# A nanobody against a Meloidogyne incognita homeobox protein

A tryptophan, followed directly by two arginines, lies on a helix of this target, a homeobox domain-containing protein from the nematode Meloidogyne incognita. The binder is a nanobody. All structures here are computed, and each effect described rests on a model's assessment of the predicted interface, not on measurement.

Target: MFSEKSLISLLEHRFSEQKYLASTERALLASQLKIRDGQVKTWFQNRRTKWRRKIDEEESKKKSERK

Starting nanobody: QVQLVESGGGLVQAGDSLRLSCAASGLTSSLYESGWFRQAPGREREFVASILRVGLTFYGTDSVKGRFAISRDNAKNTMYLQMNSLKPEDTAVYYCAATSTYNSPSDFDYWGQGTQVTVSS

This is the structural model for those sequences.
Amino acid sequence: MFSEKSLISLLEHRFSEQKYLASTERALLASQLKIRDGQVKTWFQNRRTKWRRKIDEEESKKKSERK
Amino acid sequence: QVQLVESGGGLVQAGDSLRLSCAASGLTSSLYESGWFRQAPGREREFVASILRVGLTFYGTDSVKGRFAISRDNAKNTMYLQMNSLKPEDTAVYYCAATSTYNSPSDFDYWGQGTQVTVSS
Repeated sequence: MFSEKSLISLLEHRFSEQKYLASTERALLASQLKIRDGQVKTWFQNRRTKWRRKIDEEESKKKSERK
Repeated sequence: QVQLVESGGGLVQAGDSLRLSCAASGLTSSLYESGWFRQAPGREREFVASILRVGLTFYGTDSVKGRFAISRDNAKNTMYLQMNSLKPEDTAVYYCAATSTYNSPSDFDYWGQGTQVTVSS
């Protein structure tokens, strides 16, 4: 049984280990979490977008801090 | 138009090394992320490695980490995948891929034609 908080925690943990899932890995994770395969796919796509944006912002901030 | 061309594939024996190259042309701006995927017969395309414009690198599975290394030569617009300690399960068509933006819905917008890597036991 997974609460919404527990579900998000499990997805975040997996993302910290692996940014991209193969379809078999994604289907297994979806089954383990009792959600649709497409929901995991979309979650990872959105999470990668947020992750990339954060990296870009952090690197831009570092470049400007010495000026 | 952006074009990606892979090279360096071939037939090798288990334990050998190979270095794949991905040359980019037609660029109007720097690429945000470049990477490698692979597809073995009967399997879905699998993420192998990527490198961001800022130099950070990421790898797919634990079996790839420590054996493969992605790198880039910005002056040549060329990305490399050094593959060491090759195993038969590394046999696949290897594709380079890239994007010029961090918010692409498909992650990678440009793809090469692929280069075959075959590792015999």

Numbering is sequential along each chain, with no antibody scheme. Each mutant is built from and compared with the parent sequence, the best design so far, which changes only where stated.

## Mutant 1

What does p.Leu52Phe do in CDR2?

Result: The prediction is about level. The binder's leucine packs against target Ile55, and phenylalanine also reaches Trp51 and Arg52, yet this wider coverage brings no clear advantage here.

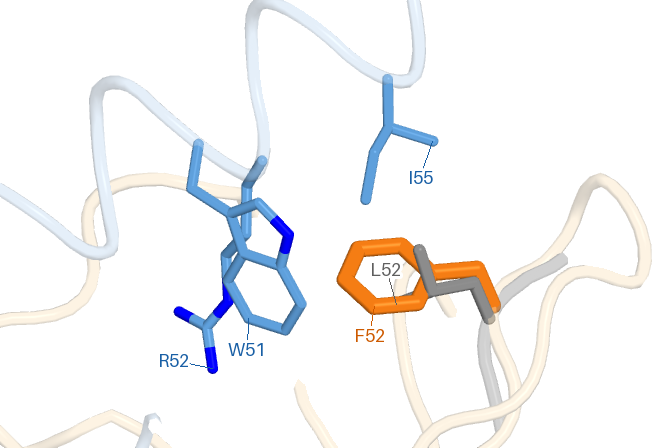
Close-up of p.Leu52Phe with target Trp51, Arg52 and Ile55, showing the old side chain in gray, the new in orange and the target's residues in blue. Throughout, dashed lines are the polar contacts of just the one model drawn; the description keeps to bonds found in a majority of the models.

## Mutant 2

How does p.Leu56Trp, also in CDR2, fare?

Result: The calculation has no clear preference. Leucine grazes target Ile55, whereas tryptophan rests against it. Extra hydrophobic bulk seems tolerated but unrewarded.

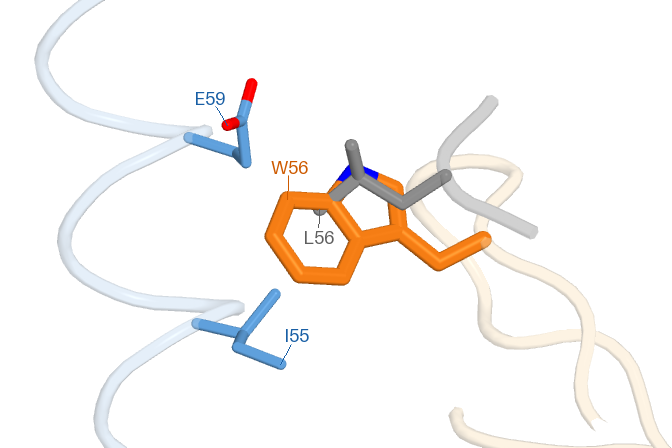
Mutation p.Leu56Trp with target Ile55 and Glu59.

## Mutant 3

What follows from p.Phe108Met in CDR3?

Result: Mutant and parent are roughly tied. Methionine gives up most of the ring's packing against target Tyr20, but binder Phe37 picks up that contact. Binder Tyr32 and Asp107 lose interactions with target Arg52 while new backbone hydrogen bonds form, so the changes may cancel.

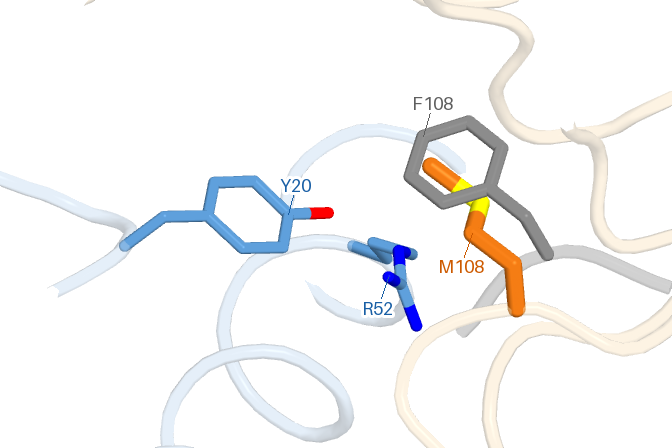
Mutation p.Phe108Met with target Tyr20 and Arg52.

## Mutant 4

Does p.Thr101Ser in CDR3 matter?

Result: The prediction hardly moves. Neither side chain holds a steady target contact, which may explain why the methyl group is dispensable. Binder Asn103 gains a hydrogen bond to target Arg53, without evident benefit.

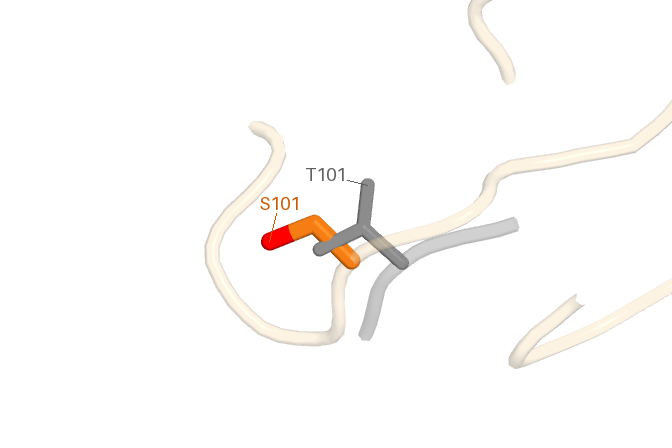
Mutation p.Thr101Ser, with no target residue near enough to draw.

## Mutant 5

What happens with p.Arg53Ser/p.Tyr102Arg, in CDR2 and CDR3?

Result: The pair is disfavored by the calculation, which finds no reliable binding arrangement. In the parent, binder Arg53 forms a salt bridge with target Asp56, and binder Tyr102 lies against target Arg52, Arg53 and Asp56. Losing the bridge or adding positive charge beside two arginines could be responsible.

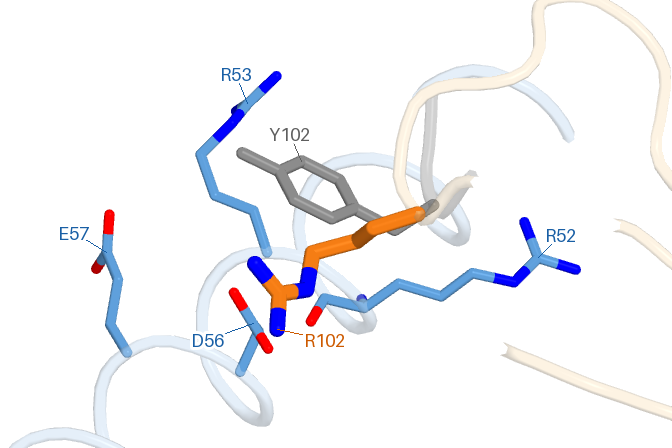
Mutation p.Tyr102Arg laid onto the parent's pose, with target Arg52, Arg53, Asp56 and Glu57.

## Mutant 6

How does p.Leu52Trp in CDR2 compare?

Result: It comes out behind in the prediction. Leucine's contact with target Ile55 gives way to an uncertain pose. Since phenylalanine is tolerated, the double ring may simply be too large.

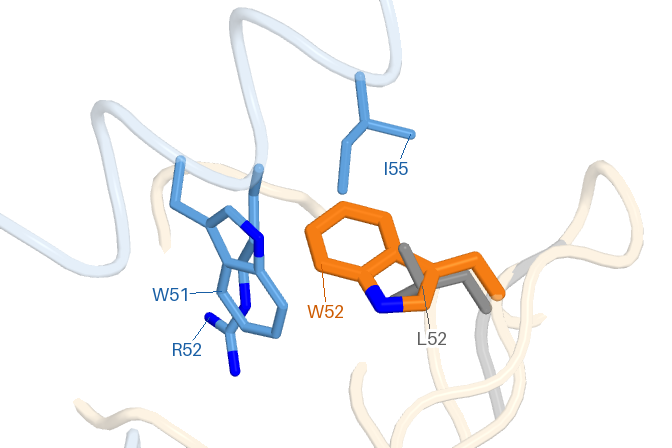
Mutation p.Leu52Trp with target Trp51, Arg52 and Ile55.

## Mutant 7

What is the effect of p.Tyr32Lys in CDR1?

Result: The mutant comes out ahead in the prediction and becomes the parent sequence. Tyrosine packs against target Arg52 and Asp56 and hydrogen-bonds to the Arg52 backbone. Lysine keeps the Asp56 packing and adds a salt bridge there, so charge pairing plausibly explains the gain. Elsewhere, binder Glu33 settles against target Arg52, binder Asn103 hydrogen-bonds to target Arg53, and binder Phe37 replaces Phe108 against target Tyr20.

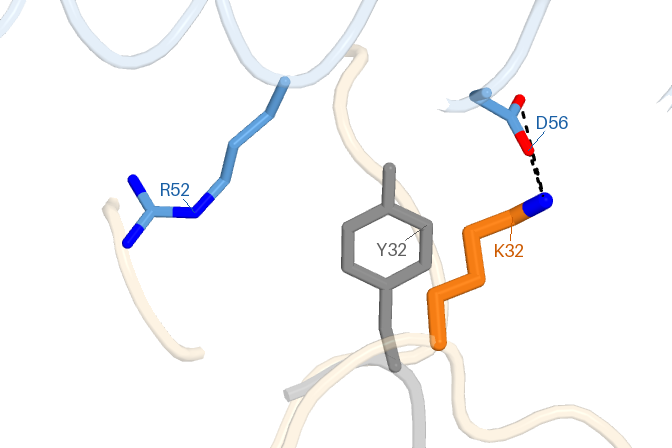
Mutation p.Tyr32Lys with target Arg52 and Asp56.

## Mutant 8

Where does p.Arg53Pro/p.Ser104Asp, in CDR2 and CDR3, stand?

Result: The calculation disfavors it and cannot place the binder with confidence. In this parent, binder Arg53 has no steady contact and Ser104 only brushes target Thr49, so lost contacts explain little. Proline might distort CDR2, or aspartate might suit its surroundings poorly.

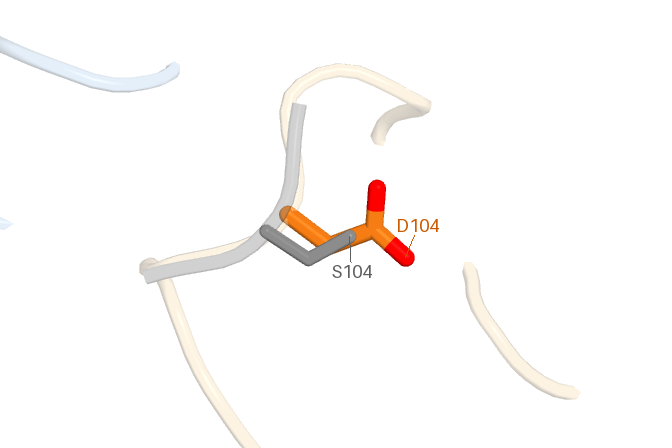
Mutation p.Ser104Asp, with no target residue near enough to draw.

## Mutant 9

What does p.Ser104Pro do in CDR3?

Result: This mutant falls behind in the prediction, with no dependable pose. Proline restricts the backbone, but serine's faint contact with target Thr49 does not explain the setback.

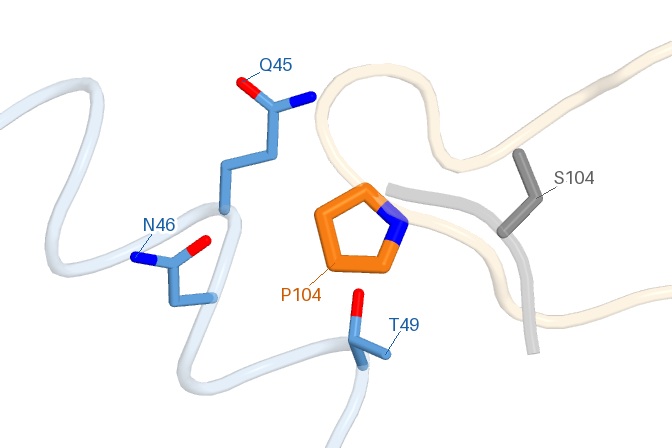
Mutation p.Ser104Pro laid onto the parent's pose, with target Gln45, Asn46 and Thr49.

## Mutant 10

How does p.Phe58Leu/p.Ser104Pro, in CDR2 and CDR3, fare?

Result: It is strongly favored by the calculation and becomes the parent sequence. Phenylalanine packs against target Trp51, while leucine reaches both Trp51 and Lys19. Proline sits against target Thr49, which serine only skims. Binder Leu56 also meets Trp51, although binder Phe37 leaves target Tyr20.

Proline alone is disfavored, so the smaller leucine may permit a fit in which proline can pack. Leucine is not tested alone, and the credit belongs to the pair.

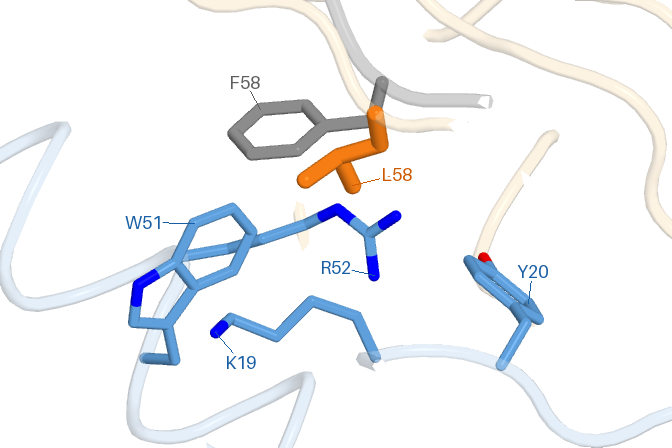
Mutation p.Phe58Leu with target Lys19, Tyr20, Trp51 and Arg52.

## Mutant 11

What follows from p.Leu58Asp/p.Phe108Trp, in CDR2 and CDR3?

Result: The mutant lands far behind in the prediction and lacks a reliable pose. Aspartate replaces a leucine packed against target Lys19 and Trp51, and burying a charge there is probably costly. Tryptophan could also crowd target Tyr20 and Arg52, which binder Phe108 touches lightly. The two effects cannot be separated.

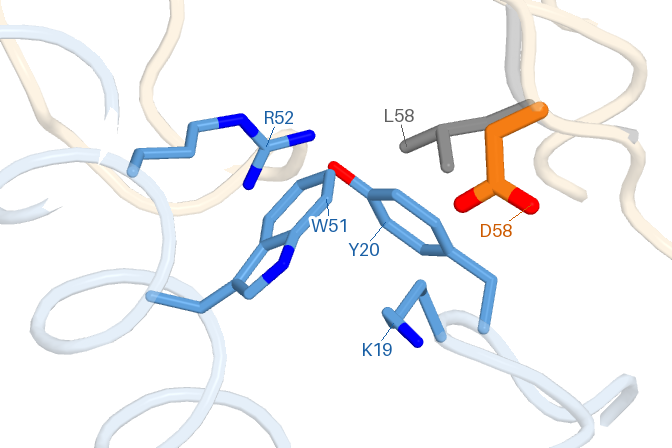
Mutation p.Leu58Asp laid onto the parent's pose, with target Lys19, Tyr20, Trp51 and Arg52.

## Mutant 12

What happens with p.Pro105Ile/p.Asp107Gly in CDR3?

Result: The calculation strongly disfavors it. Binder Asp107 forms salt bridges with target Arg48 and Arg52 and a hydrogen bond to Tyr20, whereas Pro105 just grazes target Gln45. Neither replacement keeps a steady contact. Losing the carboxylate is the likelier cause, though both mutations could also loosen the loop.

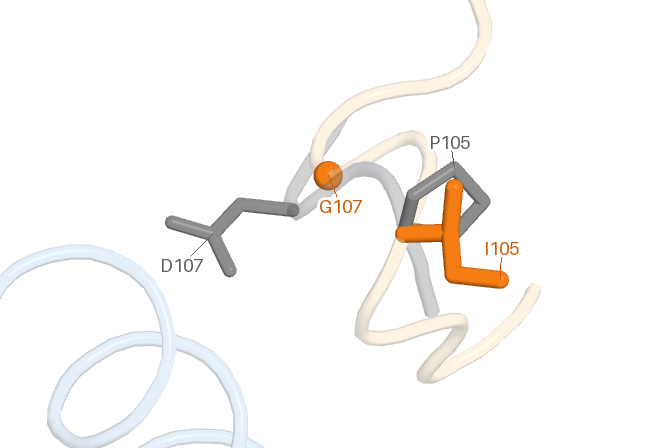
Mutations p.Pro105Ile/p.Asp107Gly, with the old binder laid onto the new pose and no target residue near enough to draw.

## Mutant 13

Does p.Asn103Asp in CDR3 change anything?

Result: It draws about even in the prediction. Asparagine's light contact with target Arg53 becomes a salt bridge, but binder Pro104 loses its packing against target Thr49, perhaps offsetting the gain.

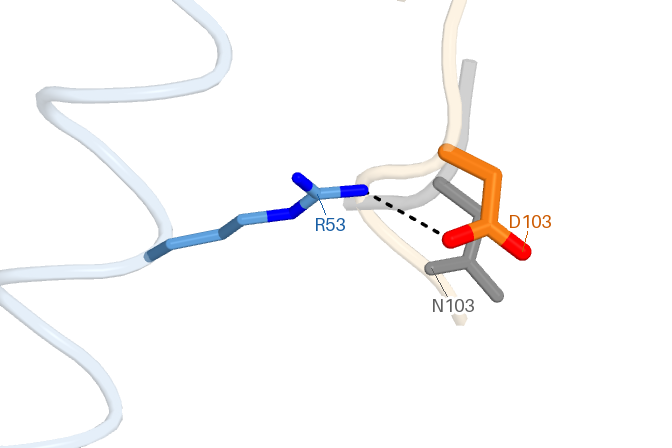
Mutation p.Asn103Asp with target Arg53.

## Mutant 14

How does p.Val54Ser/p.Leu58Phe in CDR2 compare?

Result: It comes out far behind in the prediction. Valine packs against target Ile55 and Glu59, but serine scarcely reaches Glu59. Phenylalanine keeps target Trp51 and loses Lys19. Binder Leu56 also leaves Trp51, and binder Tyr102 leaves target Asp56. This fits a preference for leucine at binder position 58, but losing valine may matter as much.

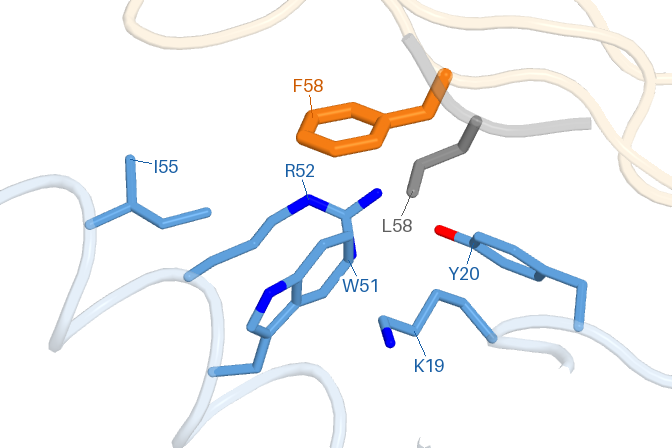
Mutation p.Leu58Phe with target Lys19, Tyr20, Trp51, Arg52 and Ile55.

## Mutant 15

What is the effect of p.Tyr102His in CDR3?

Result: Histidine is disfavored by the calculation. Tyrosine lies against target Arg52 and Asp56; histidine trades Arg52 for Arg53 and gains a backbone hydrogen bond with target Thr49. Binder Glu33 and Pro104 lose packing against Arg52 and Thr49, respectively. Despite new contacts with target Tyr20 and Trp51 elsewhere, the smaller, more polar ring seems a poorer partner for Arg52.

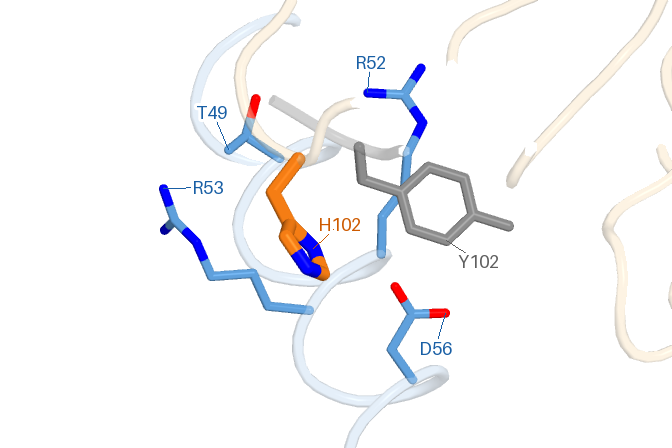
Mutation p.Tyr102His with target Thr49, Arg52, Arg53 and Asp56.

## Mutant 16

What does p.Tyr102Phe do at the same position?

Result: The prediction is essentially unchanged. Phenylalanine preserves the packing against target Arg52 and Asp56 and adds a backbone hydrogen bond with target Arg53. The six-membered ring appears to matter more than the hydroxyl.

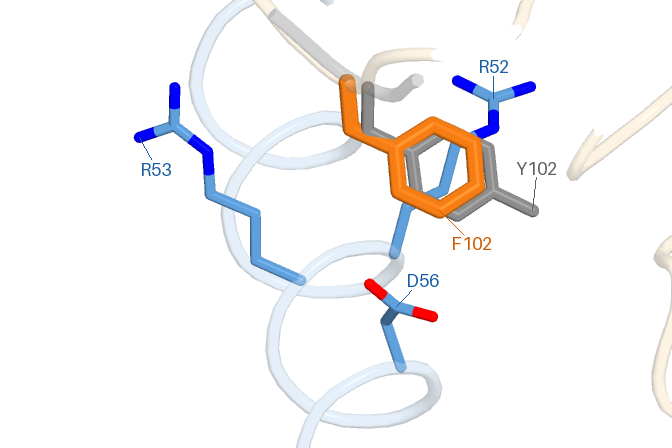
Mutation p.Tyr102Phe with target Arg52, Arg53 and Asp56.

## Mutant 17

How does p.Leu52Phe in CDR2 fare on the current parent?

Result: The calculation favors it, and it becomes the parent sequence. As before, phenylalanine extends leucine's contact with target Ile55 to Trp51 and Arg52. This time binder Phe37 and Leu58 also gain packing against target Tyr20, and binder Asp107 against target Arg52. The mutation is neutral in mutant 1, so its value appears to depend on the intervening changes, possibly the smaller residue at binder position 58.

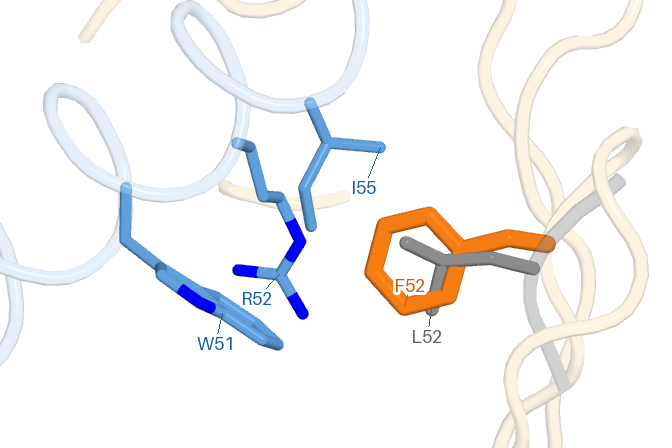
Mutation p.Leu52Phe with target Trp51, Arg52 and Ile55.

## Mutant 18

What follows from p.Ser106His in CDR3?

Result: The calculation finds little difference. Serine has no steady contact and histidine merely brushes target Gln45, suggesting a peripheral position.

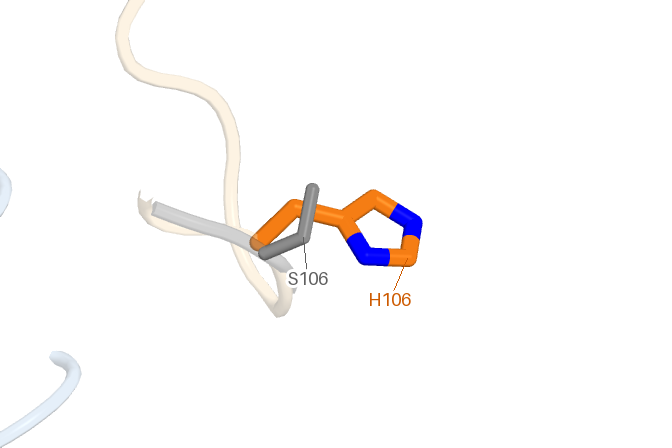
Mutation p.Ser106His, with no target residue near enough to draw.

## Mutant 19

Where does p.Ser34Thr/p.Thr101Asn, in CDR1 and CDR3, stand?

Result: It stays about level in the prediction. Neither position steadily contacts the target before or after, which probably leaves room for small polar substitutions.

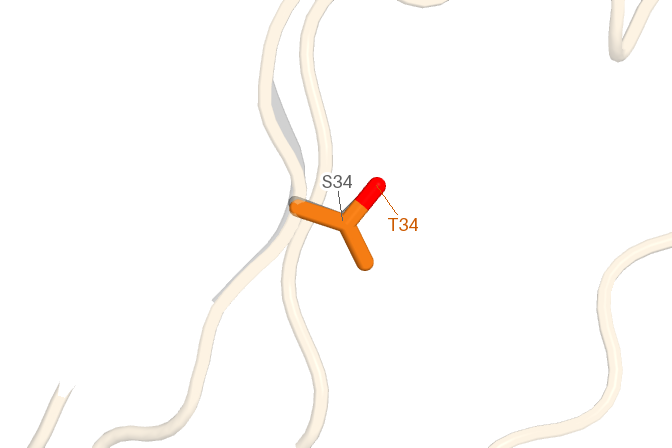
Mutation p.Ser34Thr, with no target residue near enough to draw.

## What this target wants from a binder

The best design is mutant 17, which carries p.Tyr32Lys/p.Leu52Phe/p.Phe58Leu/p.Ser104Pro. It comes out far ahead of the start in the prediction, with a confidently modelled interface.

Final nanobody: QVQLVESGGGLVQAGDSLRLSCAASGLTSSLKESGWFRQAPGREREFVASIFRVGLTLYGTDSVKGRFAISRDNAKNTMYLQMNSLKPEDTAVYYCAATSTYNPPSDFDYWGQGTQVTVSS

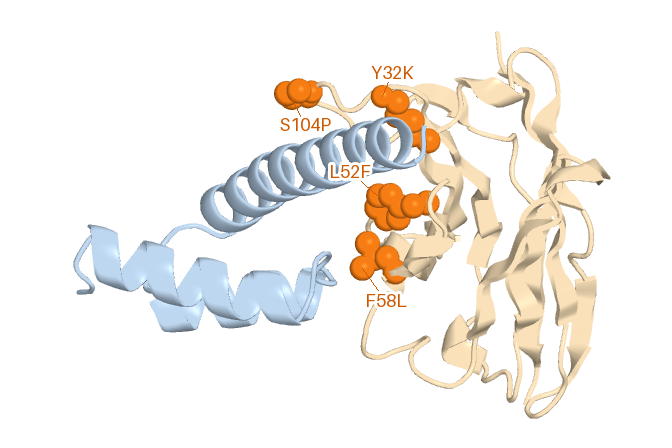
The final complex, with the target pale blue, the binder pale orange and side chains that differ from the start as orange spheres.

The predictions favor hydrophobic packing around target Trp51, Tyr20 and Ile55. Binder Phe52, Leu56 and Leu58 surround Trp51, while Leu58 and framework Phe37 and Phe47 cover Tyr20. Binder Val54 rests against target Glu59. Pro104 packs against target Thr49, but is favored only together with Leu58.

They also favor complementary charges. Binder Glu33 and Asp107 pair with target Arg52, Asp107 also with Arg48, and framework Glu44 with target Arg26. Binder Lys32 pairs with target Asp56, and binder Arg53 with target Glu59, although it lies near the like-charged target Lys63. At binder position 102, tyrosine or phenylalanine suits target Arg52 and Asp56.

The calculations argue against tryptophan at binder position 52 and histidine at 102. On the weaker evidence of paired mutations, they also discourage aspartate at 58, arginine at 102, and removing binder Arg53, Val54 or Asp107. Extra contacts alone do not ensure a predicted gain, and a mutation's value can change with the sequence around it.